# Nanobody design against a bacterial carrier domain-containing protein

The target is a bacterial carrier domain-containing protein.

Target sequence: MEETTTTPGRSREQVENWLVNRIAEVAGLSQDAVDIQSPFVDYRLDSAVAVTVTAEFSRWLGRELPITAFWEYPTIQSLAGAVASDGGAAPSGI

Starting nanobody, numbered sequentially along the chain: QVQLQESGGGLVQAGGSLRLSCAASGNVSSTAAMGWYRQAPGKERELVAGIMSPAMIVYADSVKGRFTISRDNAKNTVYLQMNSLKPEDTAVYYCAVVQVNRARGGRVYRYWGQGTQVTVSS

Folding the sequences together gives this model.
């Protein structure tokens, strides 16, 4: 892991787009059907899928996120705001 | 606005069991996530268990296999069954609700109970 640890952080738009794309895929939806303001429970994902998406998201972000982040930030919009490098507030825990 | 009423805390010997309850009232969303945090003296508040749906339940590693979260949707009540209690489980336990208001642009609202003390004696 030699070069990727210095990658600049992801923007809110990049995070939202990644999550829309991945959630649409695992939920079997078109991207147009994914509403960034909808709670994650609306997509009817189970814990196994949530663990997989969390692991993929953590790799793409370049840092480990706990599955509890989906608890605290229950929409794509809120989660992207919490983890993006261009977010205003620095949430504790993420 | 959501109000939370906790019960079930107390003093128990190590190896014993307690069941915490939290009733949520007010404008509780059908998709609200409910759960339990705890805070031990000198430590930060940590999530113990959360339930977002019957298929999506999370536990802290320190309580897996000993604690079980469940929810009665008809009563908007969440339960934490705590078995095989250890002195390290001593803390104030807080009920929490997290929900999304679609009419308010997907705004996330977080609600907390006042906490209930759980003390596990050795």
């Amino acid at each position: 892991m030699e070069e990727t640890t210095t990658t600049p952080g992801r923007s809110r738009e990049q995070v939202e787009n990644w999550l829309v794309n991945r959630i649409a895929e695992v939920a079997g939806l078109s991207q147009d059907a994914v509403d960034i303001q909808s709670p994650f429970v609306d997509y009817r994902l189970d814990s196994a899928v949530a663990v997989t998406v969390t692991a993929e998201f953590s790799r793409w972000l370049g840092r480990e996120l706990p599955i509890t982040a989906f608890w605290e930030y229950p929409t794509i919009q809120s989660l992207a705001g919490a983890v993006a490098s261009d977010g205003g507030a620095a949430p504790s825990g993420i | 606005q959501v109000q939370l009423q906790e019960s079930g805390g107390g003093l128990v010997q190590a190896g014993g069991s307690l069941r915490l309850s939290c009733a949520a009232s007010g404008n509780v969303s059908s998709t609200a996530a409910m759960g339990w945090y705890r805070q031990a003296p000198g430590k930060e508040r940590e999530l113990v268990a959360g339930i977002m749906s019957p298929a999506m339940i999370v536990y802290a590693d320190s309580v897996k296999g000993r604690f079980t979260i469940s929810r009665d949707n008809a009563k908007n009540t969440v339960y934490l069954q705590m078995n095989s209690l250890k002195p390290e489980d001593t803390a104030v336990y807080y009920c929490a609700v997290v929900q999304v208001n679609r009419a308010r642009g997907g705004r996330v609202y977080r609600y907390w109970g006042q906490g209930t003390q759980v003390t596990v004696s050795s």

All structures and binding effects here are computed, and only experiments could confirm them.

## CDR2 and the target's D46 and S47

The first variant carries I57F in the binder's CDR2, where the isoleucine only grazes target S47. The mutation is predicted to be harmless but no help, so the starting design remains the running best. F57 hydrogen-bonds to S47 through the backbone, which requires no aromatic ring.

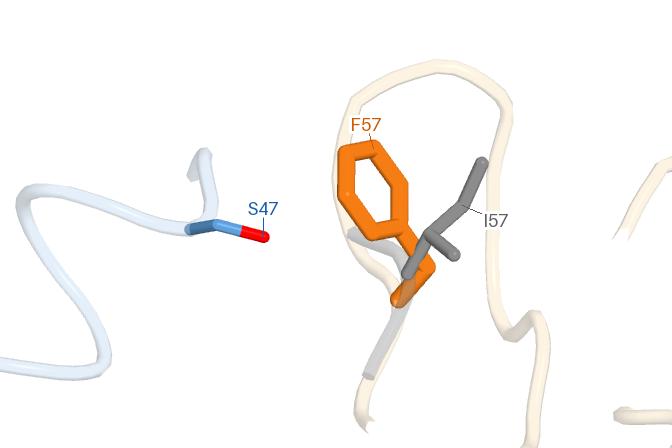
I57F beside target S47, with the old side chain in gray, the new one in orange and the target in blue. In every panel, a dashed line is a polar contact in that particular model; only those that persist from model to model count as bonds in the text.

The next variant pairs A55R in CDR2 with G105H in CDR3. Binder A55 rests on target D46 and makes backbone hydrogen bonds with S47, while binder G105 has a backbone hydrogen bond to target Q37. The pair is predicted to bind better and becomes the running best. Both positions keep their contacts, and R55 adds a salt bridge to D46. Charge pairing is a plausible reason, though neither mutation is tried alone.

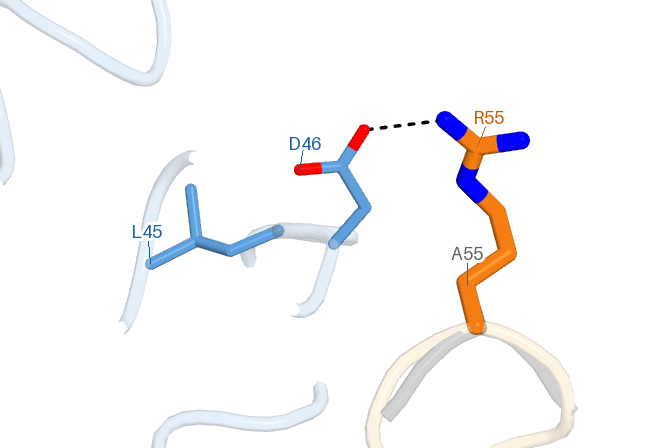
A55R with target L45 and D46.

## CDR3 and the surroundings of target W71

V98F enlarges a CDR3 valine that sits against target W71 and P74. The result is expected to be a weaker binder. The ring reaches W71 and E72 but leaves P74, and binder M34 loses its backbone hydrogen bond to W71. Phenylalanine is probably too bulky for this space.

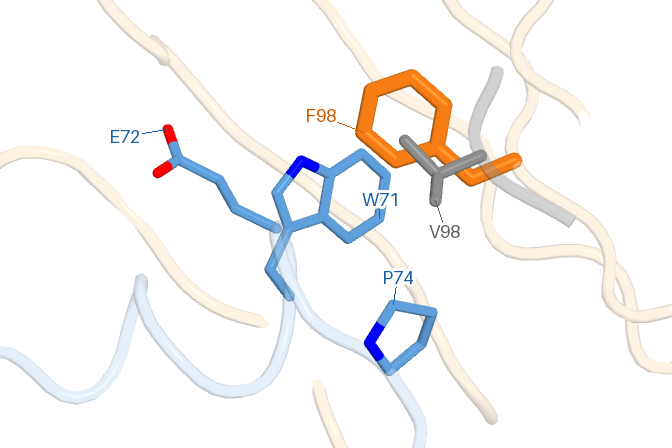
V98F with target W71, E72 and P74.

G50A, G106Q and R110K come together. Binder G50 lightly contacts target W71, G106 brushes Q37 and T75, and R110 hydrogen-bonds to the backbone of E72. This combination is predicted to be very harmful, and no reliable bound pose emerges. Crowding at either glycine or the loss of arginine's hydrogen-bonding geometry could be responsible.

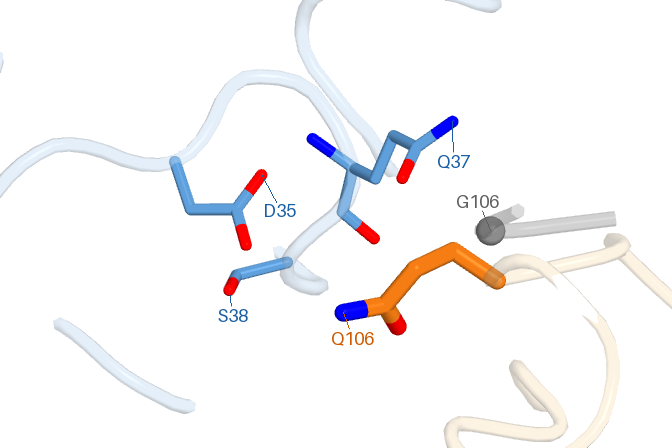
G106Q with target D35, Q37 and S38.

Another variant combines G35D, V98R and R102Y. Binder G35 just reaches target W71, V98 lies against W71 and P74, and R102 in the running best rests on P39 and forms a salt bridge with D42. Binding is predicted to be far worse, with no trustworthy pose. Placing charges beside the tryptophan while removing a salt bridge seems unfavorable, but the effects cannot be separated.

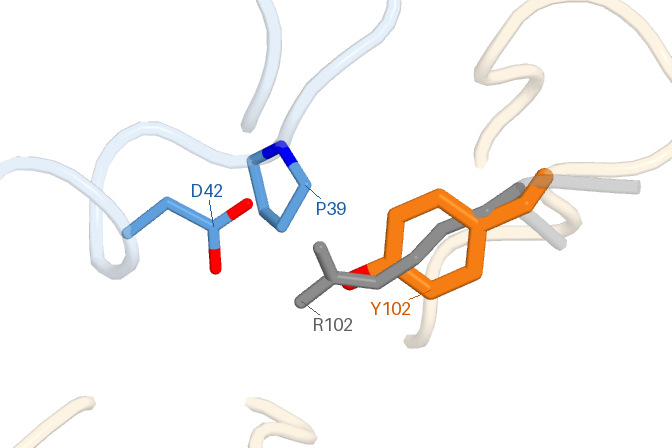
R102Y laid onto the running best's pose, with target P39 and D42.

R102Y returns alongside I57S, changing the binder arginine at target P39 and D42 and the isoleucine that now has a backbone hydrogen bond to S47. The pair is predicted to be harmful. Y102 only skims S38, P39 and D42, and S57 has no lasting contact. Binder R55 also loses its packing on D46 and its bonds to S47. New contacts form elsewhere, but apparently do not make up for the lost salt bridge and CDR2 hydrogen bonds.

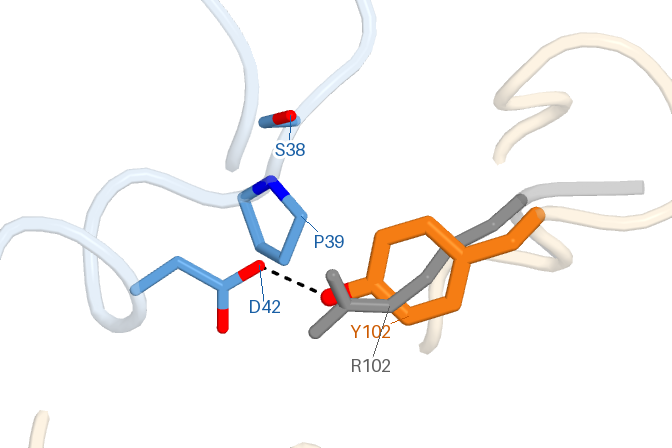
R102Y with target S38, P39 and D42.

G106P replaces the CDR3 glycine that brushes target Q37 and T75. This variant is predicted to bind worse. The proline settles against Q37, but binder H105 loses its bond to that residue and V100 comes away from P74 and T75. The loop may need a backbone shape that glycine allows.

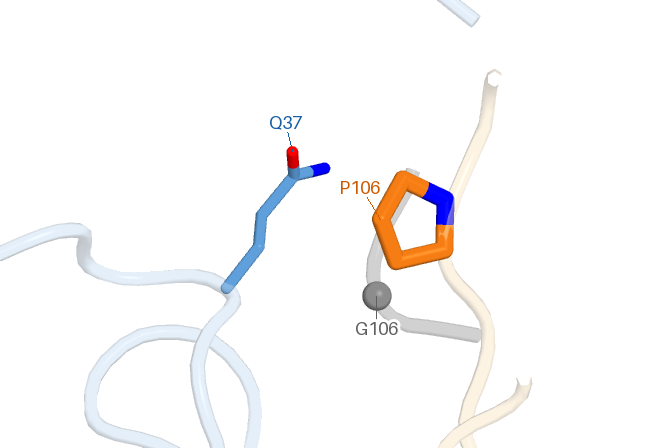
G106P with target Q37.

## CDR1 and the face around target W71 and E72

A33N changes a CDR1 alanine that lies against target W71. The variant is expected to be a much stronger binder and becomes the running best. N33 keeps the packing and adds a hydrogen bond to the backbone of W71. Binder I51 also gains a backbone hydrogen bond to W71, and R110 now rests on Y73. The small amide likely satisfies a backbone polar group and helps seat the neighboring loops.

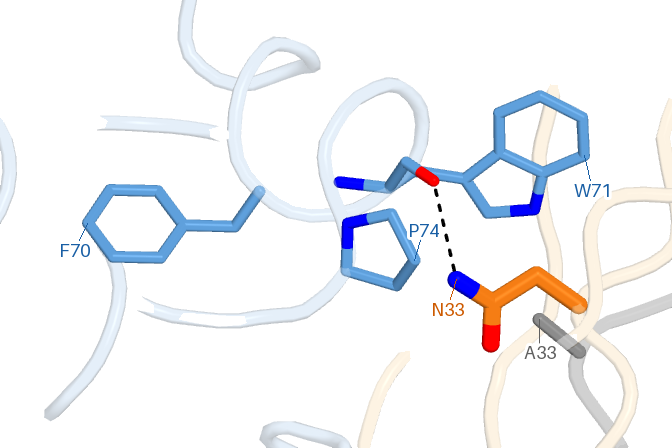
A33N with target F70, W71 and P74.

N33T, M56F and V58I follow as a set. Binder N33 bonds to and packs against target W71, M56 contacts L45 and A50, and V58 touches I67, T68 and W71. Together the mutations are predicted to be very harmful. T33 keeps the packing without the hydrogen bond, and binder M34 and I51 lose their bonds to W71, though Y37 gains one. F56 spreads over D46, S47, A50 and I67, while I58 retains only T68. The disrupted bonding around W71 is a likely cause.

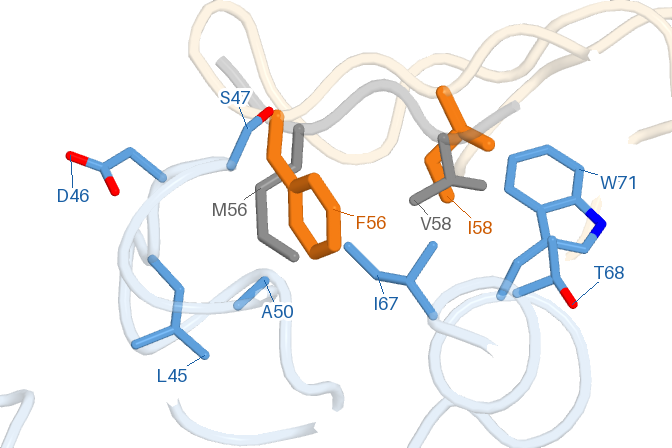
M56F and V58I with target L45, D46, S47, A50, I67, T68 and W71.

R110I alone replaces the binder arginine that bonds to the backbone of target E72 and lies on Y73. Predicted binding is far worse. Isoleucine makes no stable target contact, presumably because it lacks both the reach and the hydrogen-bond donors.

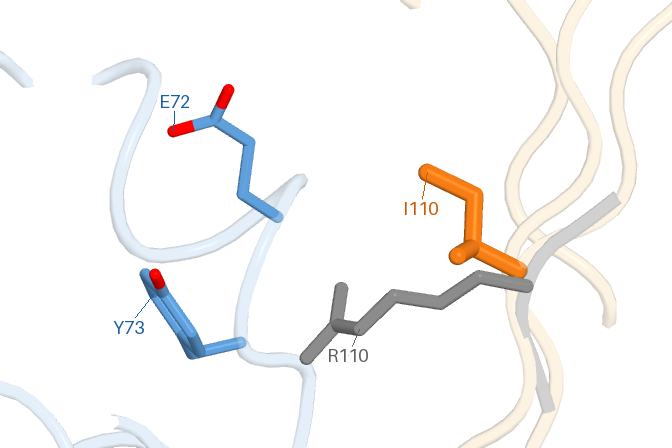
R110I with target E72 and Y73.

A96T and H105F alter two CDR3 residues, an alanine that grazes target W71 and the histidine with a backbone bond to Q37. This design is expected to be a weaker binder. T96 presses on W71 and F105 keeps the Q37 bond, but binder V58 loses T68 and W71. Added bulk at position 96 may shift the fit, although H105F could also contribute.

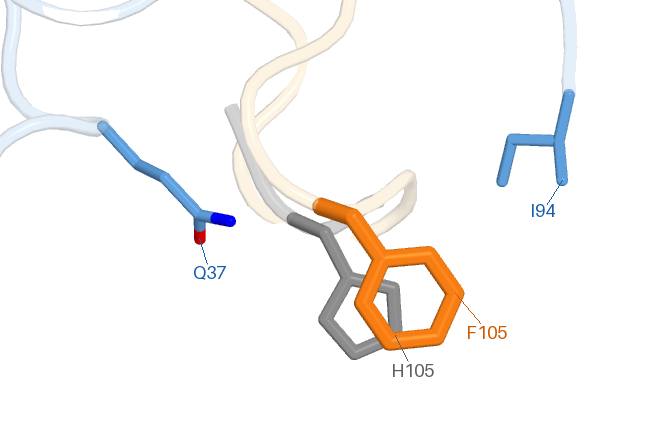
H105F with target Q37 and I94.

G50N and V98Y both add size near target W71, which binder G50 barely reaches and V98 contacts along with P74. The variant is predicted to bind far worse and yields no dependable pose. Crowding would fit the earlier results with larger residues at both positions.

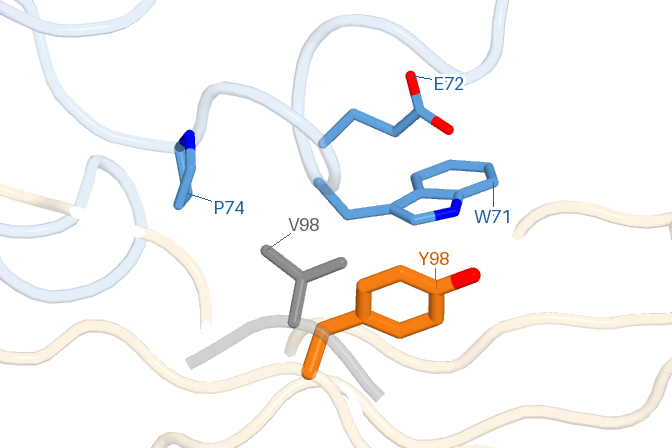
V98Y with target W71, E72 and P74.

V58L, V98A and G106M are tried together. Binder V58 touches target I67, T68 and W71, V98 touches W71 and P74, and G106 sits lightly by Q37 and T75. The set is predicted to be strongly harmful. L58 keeps only I67, and A98 only W71. M106 meets Q37, but binder H105 loses its bond there and V100 loses T75. Thinner packing and a disturbed CDR3 may both matter.

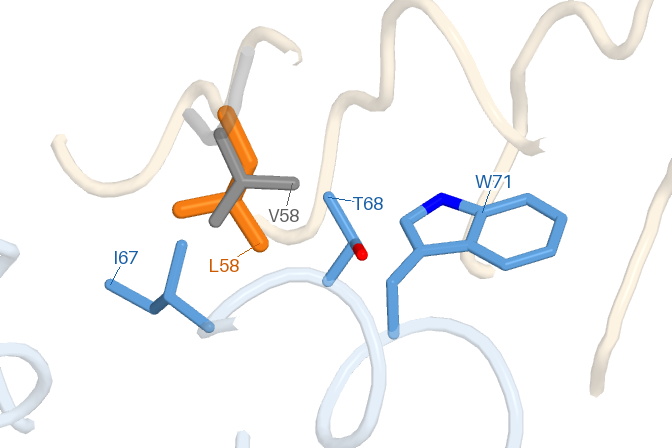
V58L with target I67, T68 and W71.

N33P replaces the binder asparagine that bonds to the backbone of target W71 and packs against that residue. A much weaker binder is expected. Proline still touches W71 but cannot donate a hydrogen bond. As with T33, binder M34 and I51 lose their bonds to W71 while Y37 gains one, and here T31 also leaves target V41. Packing alone seems a poor substitute for the amide.

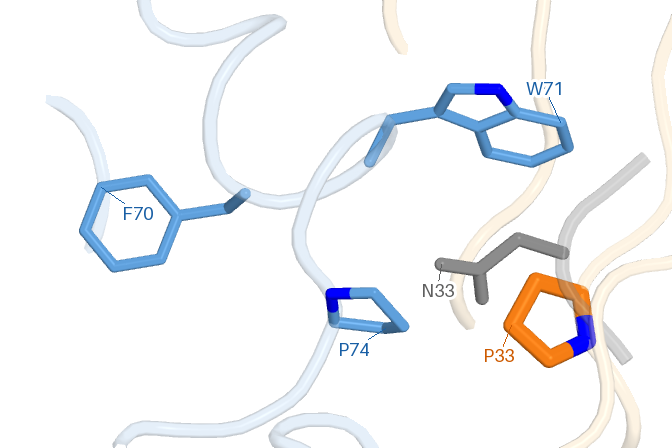
N33P with target F70, W71 and P74.

## The hydrophobic contacts of CDR2 and the rest of the interface

M56F and V58I reappear, now with Y109E and with N33 intact. Binder M56 contacts target L45 and A50, V58 contacts I67, T68 and W71, and Y109 has no regular partner. The combination is predicted to be helpful and becomes the running best. F56 covers L45, D46 and A50, I58 keeps the valine's partners, and binder M52 moves from W71 to F40 and V41. Fuller hydrophobic packing may explain the gain, while contacts suggest no role for E109, which stays clear of the target. The result also points to N33T as the likely problem in the earlier set.

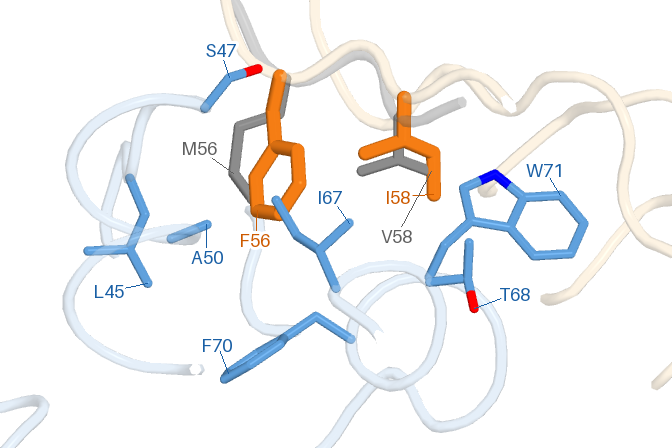
M56F and V58I with target L45, S47, A50, I67, T68, F70 and W71.

I58V and R110I change the binder isoleucine on target I67, T68 and W71 and the arginine at E72 and Y73. This pair is predicted to bind worse. V58 keeps the same partners, whereas I110 again has no stable contact, making the loss of arginine the likelier cause.

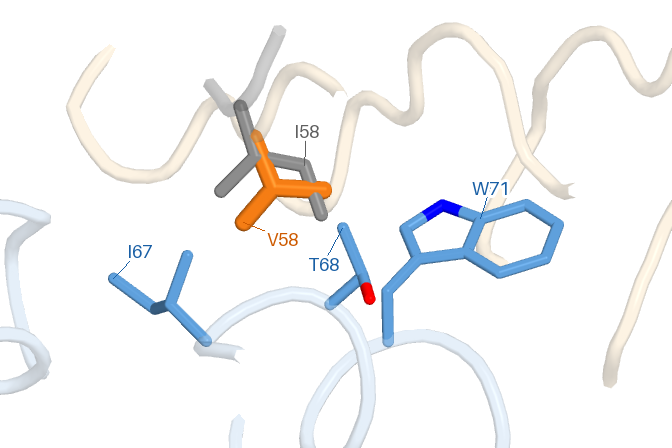
I58V with target I67, T68 and W71.

G35Y and R102N replace the binder glycine that just reaches target W71 and the arginine at P39 and D42. The mutations are predicted to be very harmful, leaving no reliable pose. Tyrosine may crowd W71, and asparagine cannot form the salt bridge, but neither is tested alone.

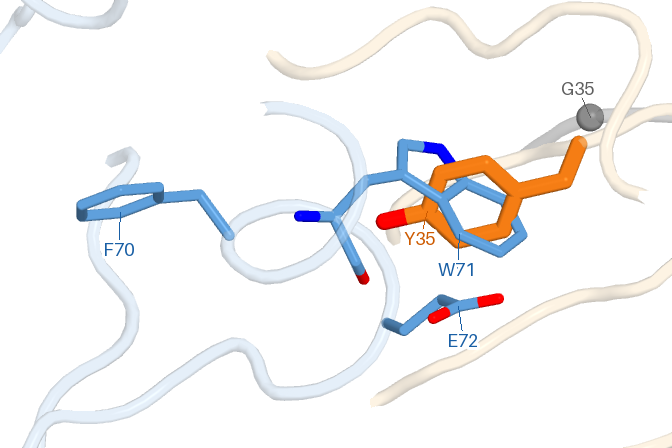
G35Y laid onto the running best's pose, with target F70, W71 and E72.

## What the target wants

The best design carries A33N, A55R, M56F, V58I, G105H and Y109E. It is predicted to bind far better than the start, with a confidently modelled interface.

Final sequence: QVQLQESGGGLVQAGGSLRLSCAASGNVSSTANMGWYRQAPGKERELVAGIMSPRFIIYADSVKGRFTISRDNAKNTVYLQMNSLKPEDTAVYYCAVVQVNRARHGRVERYWGQGTQVTVSS

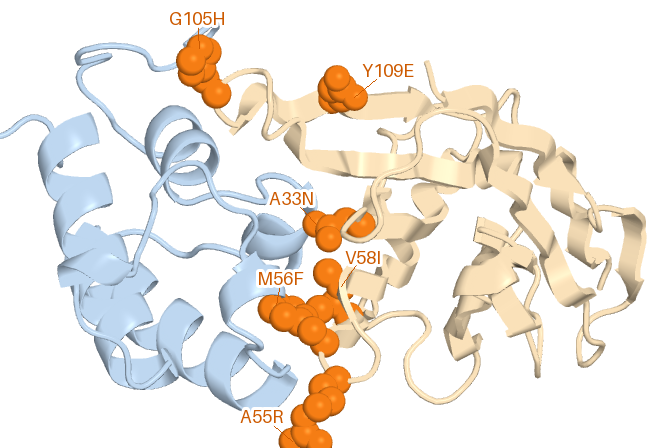
The final complex, with the target in pale blue, the binder in pale orange and side chains that differ from the start as orange spheres.

The predictions favor a close fit around target W71. Binder N33 bonds to its backbone, M34 and I51 add backbone hydrogen bonds, and Y37, L47, I58 and V98 pack around it. Asparagine is the best residue tried at position 33, and valine at 98. Glycine is the safer choice at 35 and 50, though larger residues appear there only in combinations.

Away from the tryptophan, the models favor arginine at binder position 110 for target E72 and Y73, and tentatively at 102 for D42. Binder R55 stays against D46 and bonds to S47, although its salt bridge is absent from the final model. Hydrophobic side chains suit binder position 56 over target L45 and A50, position 58 over I67 and T68, and positions 100 and 108 over P74.

The predictions argue against adding bulk or charge beside target W71, giving up binder N33 or R110, or replacing G106, which appears to keep CDR3 seated on target Q37 and T75.